Researcher: Which surface does this minibinder cover on the sensor domain-containing protein from Micrococcaceae?

The target is: MAAADTADRLPARRCAGLALAALLALTGCAAGDDDGAGTSAPDGASASAGQDGDASADDAKPEPASEQEAADVVDQLDLGDRQDQRMAAAAAERAASFGFVRQRAATDEEISTTREDNAARLRDASRTTVEPSECKAPLNALDFSPILLDQEEVSRVDVGAGSFTGTGTVEVARLDGPARQRVEKHLQTVNTLLTDCSEMTMTVTEGDSTVDYVLTTEKPDLSDGTPAQSAITWTRHPASDEENTLTAQVLTATTADSVVMVSFVGQQAAGDKEFTIMAEEIVAAAERAG

The 86-residue starting binder is: MRAEEIRRLLDQYFKAPAFSLELSPDGRVVRLRWGIDALERDLTDLIAEADRLDPEERRRYLEDSLFWIHRDFFMRLMFGPAPPRR

Modeller: Mostly a set of strands and adjoining loops. The binder's third helix runs from the target's charged Arg102, Arg104 and Asp158 to its hydrophobic Trp234, Leu246 and Val265. Every structure and binding outcome here is computed, not measured.

Researcher: Taking the start as the parent sequence, are the binder substitutions Leu43 to Phe and Met75 to Val likely to hurt the interaction?

Modeller: Yes, they are predicted to hurt it. Met75 rests against the target's Thr167 and Val265, whereas the shorter valine only grazes Thr167, and binder Phe19 loses target Thr165. Position 43 has no stable contact either way, so lost reach at 75 is the likelier cause.

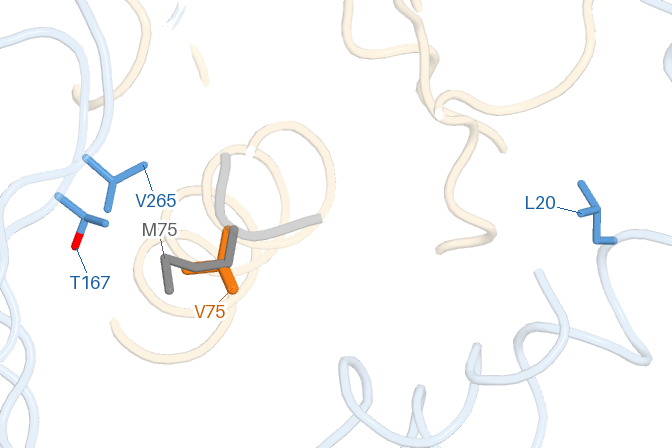
Met75 to Val, with the old side chain gray, the new one orange, and target Thr167 and Val265 blue. Only one of the repeated predictions is pictured each time, with dashes for its possible hydrogen bonds; the discussion ignores those that don't recur across predictions.

Researcher: Do Glu40 to Phe and Ala82 to Ser leave affinity intact?

Modeller: Yes, predicted affinity is intact. Position 40 gives up faint contacts near the target's N-terminus, and position 82 leaves target Tyr213, suggesting neither contact matters much. A tie, like a loss, leaves the parent sequence unchanged.

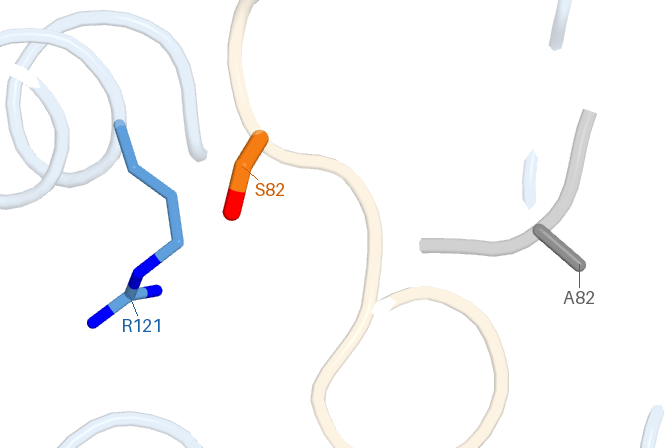
Ala82 to Ser near target Arg121, with the old binder overlaid on the new pose.

Researcher: Is the candidate with Glu49 to Tyr and Phe79 to Leu stronger than the parent sequence?

Modeller: No, it is predicted to be weaker. Phe79 meets the target's Asp143, Trp234 and Val265, while leucine keeps only Asp143. Position 49 stays off the interface, so the ring's lost hydrophobic contacts probably account for this.

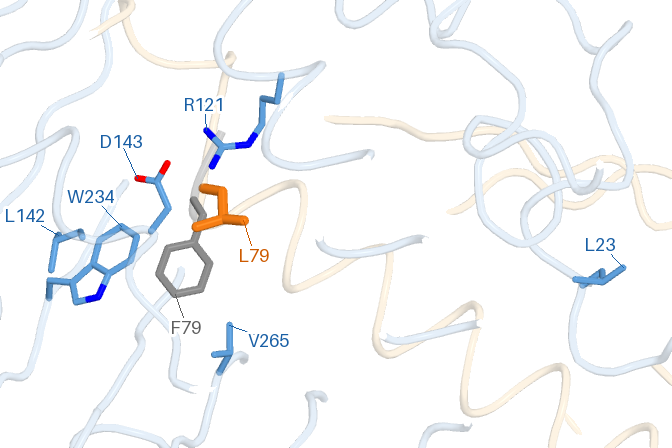
Phe79 to Leu, with target Asp143, Trp234 and Val265.

Researcher: Are Phe67 to Tyr and Gly80 to Tyr likely to harm binding?

Modeller: No, modelled binding stays about the same. Position 67 trades target Arg102 for Asp158 and a hydrogen bond to Val159's backbone. Position 80 loses its backbone hydrogen bond to target Arg236 but meets Arg121. These exchanges may cancel out.

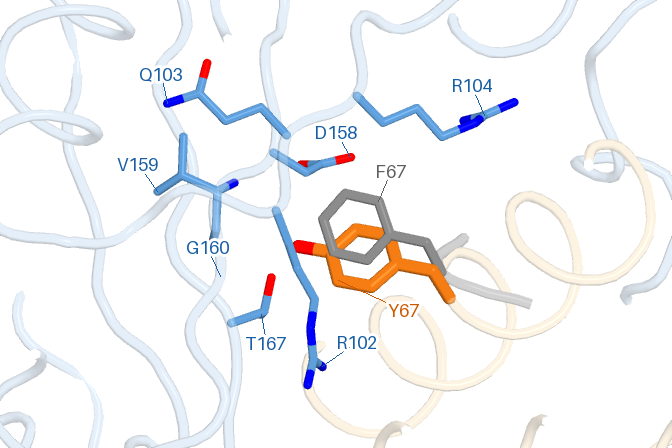
Phe67 to Tyr, with target Arg102, Asp158 and Val159.

Researcher: Is affinity preserved with Arg41 to Val and Pro81 to Leu?

Modeller: Yes, computed affinity is preserved. Position 41 has no lasting contact. Pro81 brushes target Thr128, and leucine settles against Asn140 instead, while binder His70 loses target Gly166, possibly offsetting any gain.

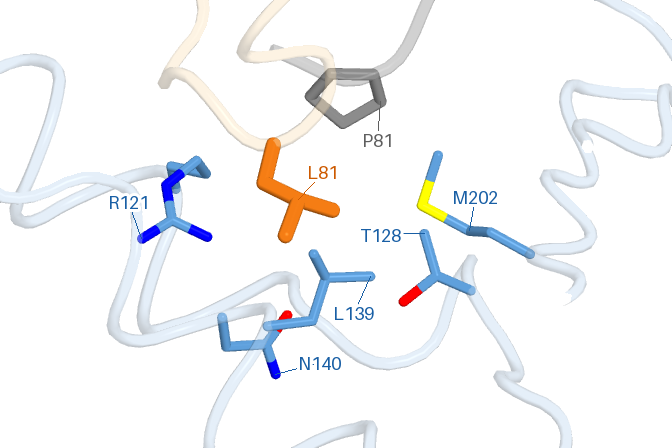
Pro81 to Leu near target Thr128 and Asn140, with the old binder overlaid on the new pose.

Researcher: Do Glu40 to Asp and Glu49 to Arg make a stronger binder?

Modeller: No, the prediction is equivalent. Position 40 swaps marginal contacts for another with target Ala16, and the charge reversal at 49 finds no partner. Binder Met78 gains a backbone hydrogen bond to target Arg236, without evident benefit.

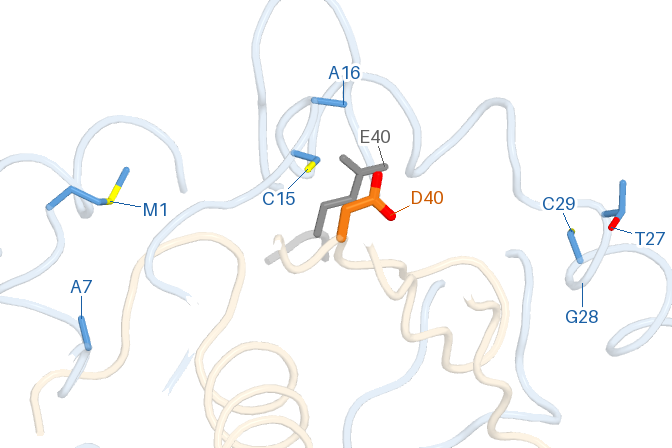
Glu40 to Asp, with target Ala7 and Ala16.

Researcher: Would Ala18 to Gly and Trp68 to Arg hurt the interaction?

Modeller: No, they are predicted to help, and this candidate becomes the parent sequence. Trp68 lies against target Arg104. Arginine keeps that contact despite the like charge and adds a salt bridge to target Glu110, while binder Asp64 gains one with Arg104. Position 18 skims target Asn244 either way, so charge pairing seems the better explanation, though the substitutions are not tested separately.

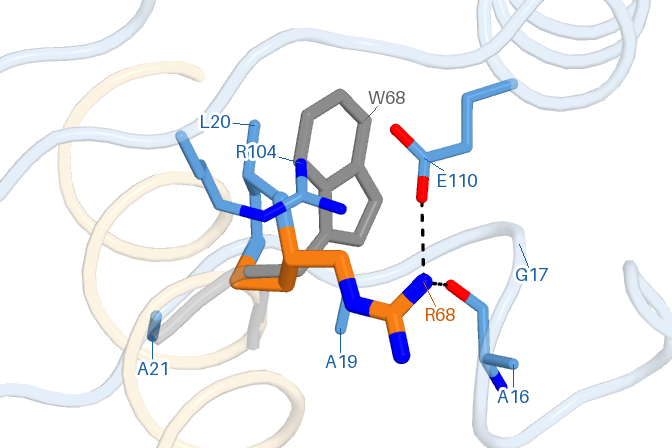
Trp68 to Arg, with target Arg104 and Glu110.

Researcher: Does affinity hold with Glu63 to Asp and Phe79 to Asp?

Modeller: No, predicted affinity drops. Asp63 only just reaches target Arg102. Position 79 leaves the target's Asp143 and Trp234 for Arg121, and binder Met78 loses some packing, although binder Asp37 gains a salt bridge to target Arg236. As with leucine, removing the ring at 79 appears costly.

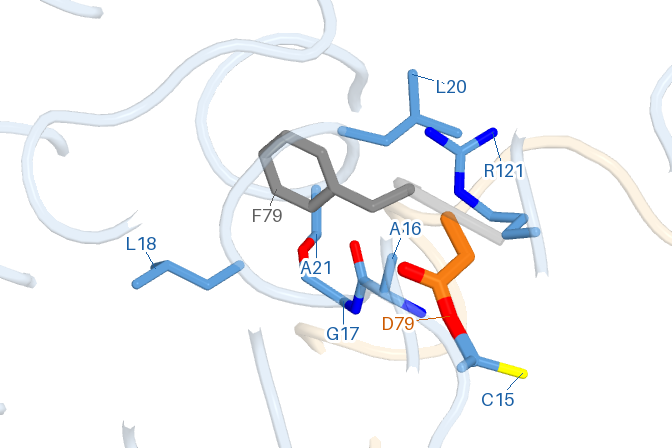
Phe79 to Asp near target Arg121, with the old binder overlaid on the new pose.

Researcher: Does the candidate with Phe67 to Leu and Met78 to His bind more strongly?

Modeller: No, it is predicted to be far weaker, in a different pose. Met78 nestles among target residues including Trp234, Leu246, Ala248 and Val265; the more polar, less flexible histidine retains only Trp234 and Val265. Phe67's broad contact, including target Arg102 through Arg104, dwindles to a graze of Arg104. Either loss could contribute.

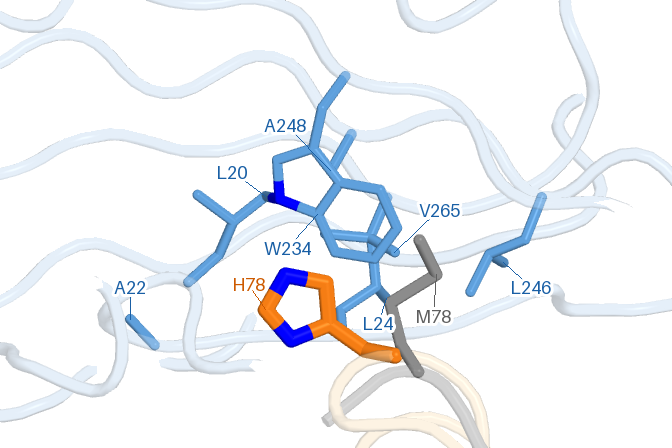
Met78 to His near target Trp234, Leu246 and Val265, with the old binder overlaid on the new pose.

Researcher: Are Ile36 to Lys and Asp45 to Leu likely to weaken the interaction?

Modeller: No, it is expected to stay the same, although the pose differs. Lysine loses isoleucine's contact with target Pro238 but keeps the backbone hydrogen bond to Asp241, which needs no particular side chain. Position 45 remains outside the interface.

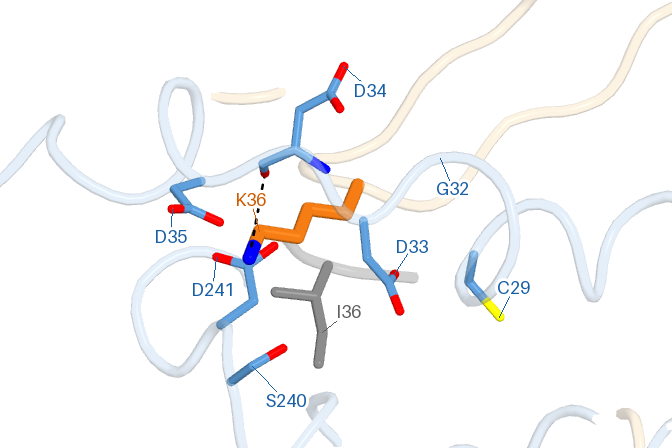
Ile36 to Lys, with target Ser240 and Asp241.

Researcher: Do Phe67 to Val and Met78 to His leave affinity intact?

Modeller: No, predicted affinity falls sharply, and the pose changes. Valine keeps only target Arg102. Histidine meets target Arg14 but, of methionine's partners, holds only Trp234. Both large losses share His78, though both also remove the ring at 67.

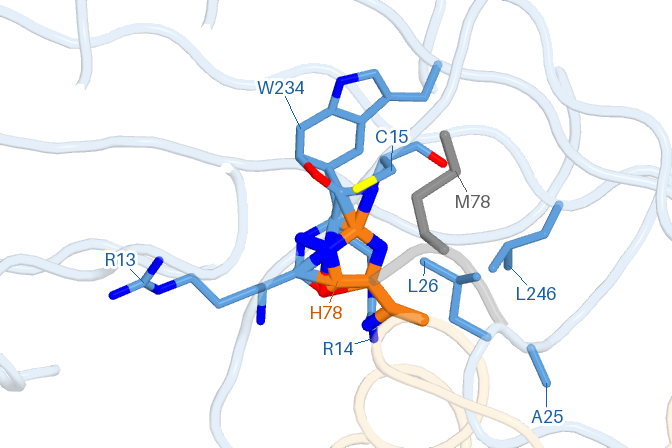
Met78 to His, with target Arg14, Trp234 and Leu246.

Researcher: Is the candidate with Leu66 to Phe and Ala82 to Leu stronger?

Modeller: No, it is modelled as equivalent. Leu82 presses against the target's Tyr213 and Arg236, which alanine hardly reaches, and position 66 makes no firm contact. Extra packing at 82 seems to add little.

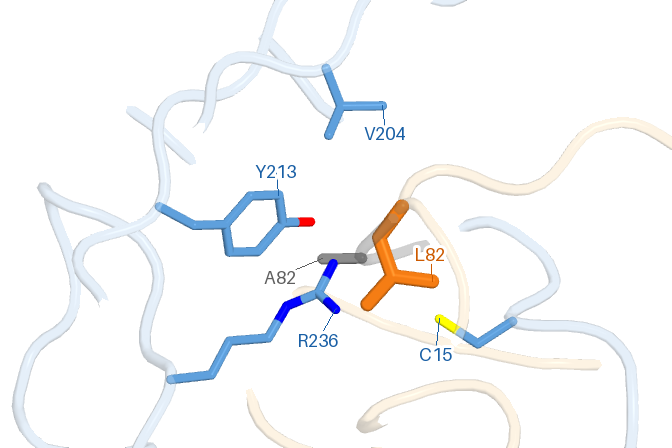
Ala82 to Leu, with target Tyr213 and Arg236.

Researcher: Would Ile36 to Leu and Tyr61 to Gln impair binding?

Modeller: No, predicted binding is much the same. Leucine keeps target Asp241 and loses Pro238, which again looks dispensable. Glutamine gives up only tyrosine's slight contact with target Cys15.

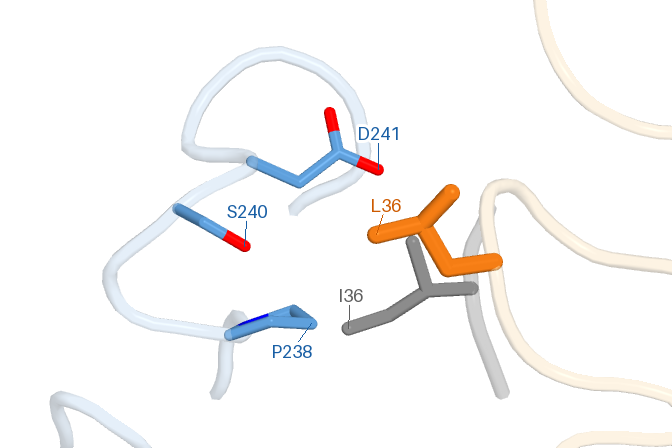
Ile36 to Leu, with target Pro238 and Asp241.

Researcher: Is affinity maintained with Leu46 to Arg and Phe67 to Arg?

Modeller: Yes, computed affinity holds. Position 46 has no steady partner. Arg67 loses much of the ring's packing but keeps target Arg102 and hydrogen-bonds to Gln103's backbone. The ring thus seems replaceable, which points toward His78 in the large losses without clearing leucine or valine at 67.

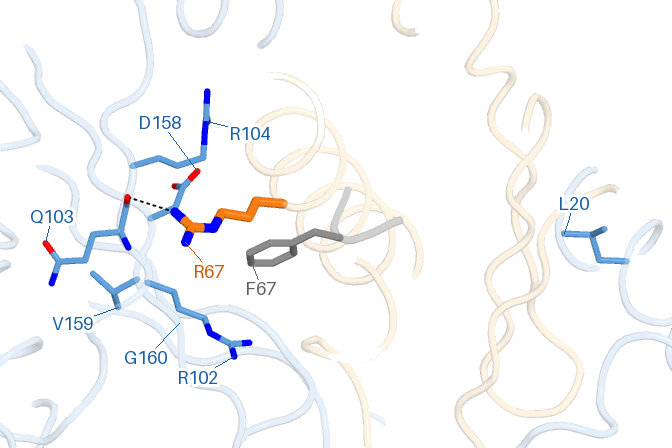
Phe67 to Arg, with target Arg102 and Gln103.

Researcher: Do Phe14 to Gly and Leu46 to Ile give a stronger binder than the parent sequence?

Modeller: Yes, it is predicted to be stronger, and both substitutions carry forward. Phe14 has no stable contact, whereas glycine's backbone hydrogen-bonds to target Thr165 and the backbone of Gly162. Binder Lys15 and Ala16 also gain backbone bonds to Thr165. Glycine's flexibility plausibly lets the loop settle closer, though Ile46, still off the interface, could contribute indirectly.

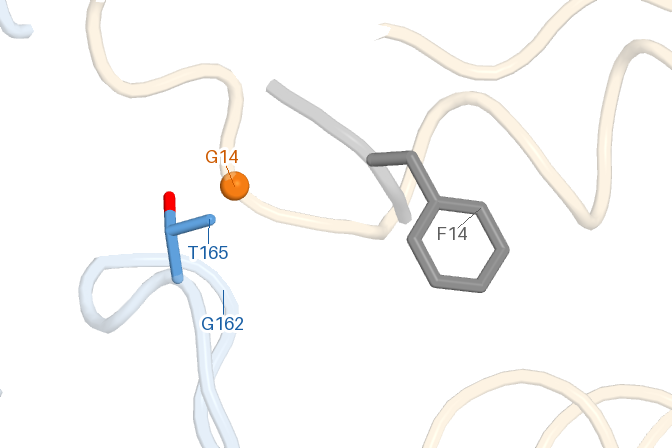
Phe14 to Gly near target Gly162 and Thr165, with the old binder overlaid on the new pose.

Researcher: Are Glu40 to Gln and Arg71 to Ser likely to hurt?

Modeller: No, the modelled interaction stays about level. Arg71 forms a salt bridge with target Asp158 and a hydrogen bond to Thr169. Serine instead hydrogen-bonds to target Asp158 and Thr167, which may compensate. Position 40 engages nothing consistently.

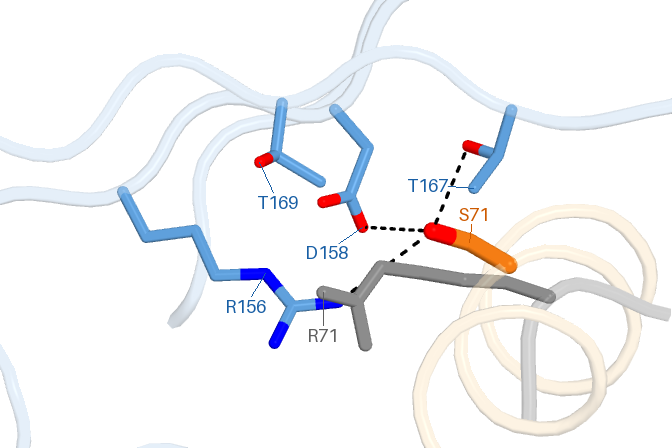
Arg71 to Ser, with target Asp158, Thr167 and Thr169.

Researcher: Do Gly14 to Phe and Phe67 to Glu leave affinity intact?

Modeller: No, predicted affinity drops. Phe14 touches the target's Gly162 and Ser163 and keeps its bond to Thr165, but its backbone bond to Gly162 disappears, as does binder Lys15's to Thr165. Glu67 gains a salt bridge with target Arg102 yet loses Gln103, Asp158 and Val159. Either substitution may be responsible.

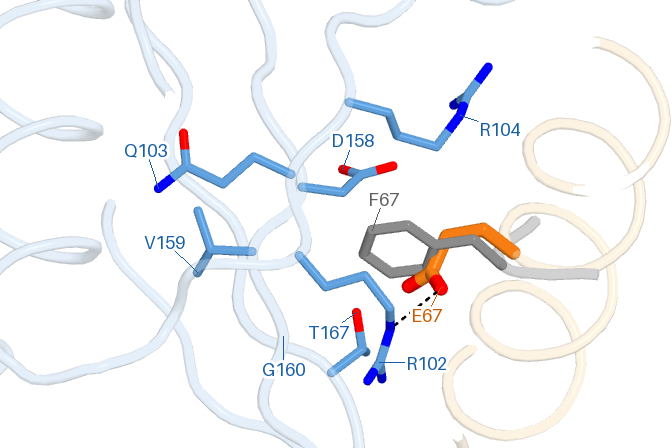
Phe67 to Glu, with target Arg102, Arg104 and Asp158.

Researcher: Which candidate is best overall?

Modeller: The one combining Phe14 to Gly, Ala18 to Gly, Leu46 to Ile and Trp68 to Arg. It is predicted to bind far better than the start, with a confidently modelled interface.

Its sequence is: MRAEEIRRLLDQYGKAPGFSLELSPDGRVVRLRWGIDALERDLTDIIAEADRLDPEERRRYLEDSLFRIHRDFFMRLMFGPAPPRR

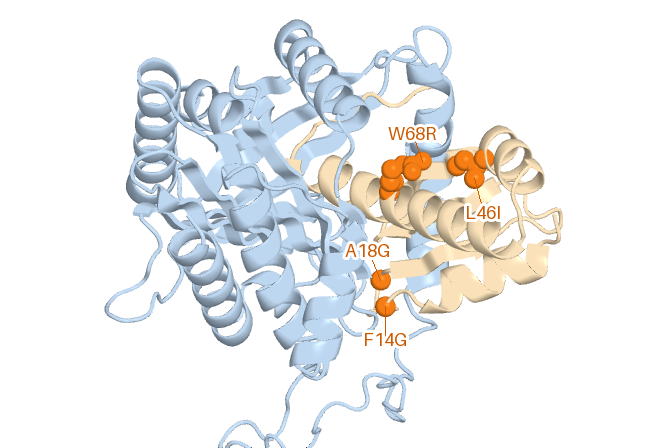
The final complex, with the target pale blue, the binder pale orange, and side chains that differ from the start as orange spheres.

Researcher: What does this target want from a binder?

Modeller: The predictions favor large hydrophobic side chains over the target's Trp234, Leu246 and Val265: flexible methionines at binder positions 75 and 78, and an aromatic ring at 79. Binder Trp34, Phe74 and Leu77 also cover this area, though no substitution tests them.

Elsewhere they favor complementary charges, with binder Arg68 facing target Glu110 and binder Asp64 facing target Arg104, and a glycine at 14 in a loop whose backbone bonds to target Gly162 and Thr165. Binder position 67 accepts phenylalanine, tyrosine or arginine, and 71 accepts arginine or serine, both polar partners for target Asp158. The changes tried at binder positions 36, 40, 81 and 82 make little difference.

Because substitutions come in pairs, individual blame remains an inference, but the predictions argue against shortening Met75, putting histidine at 78, removing the ring at 79, or restoring bulk at 14 alongside an acid at 67.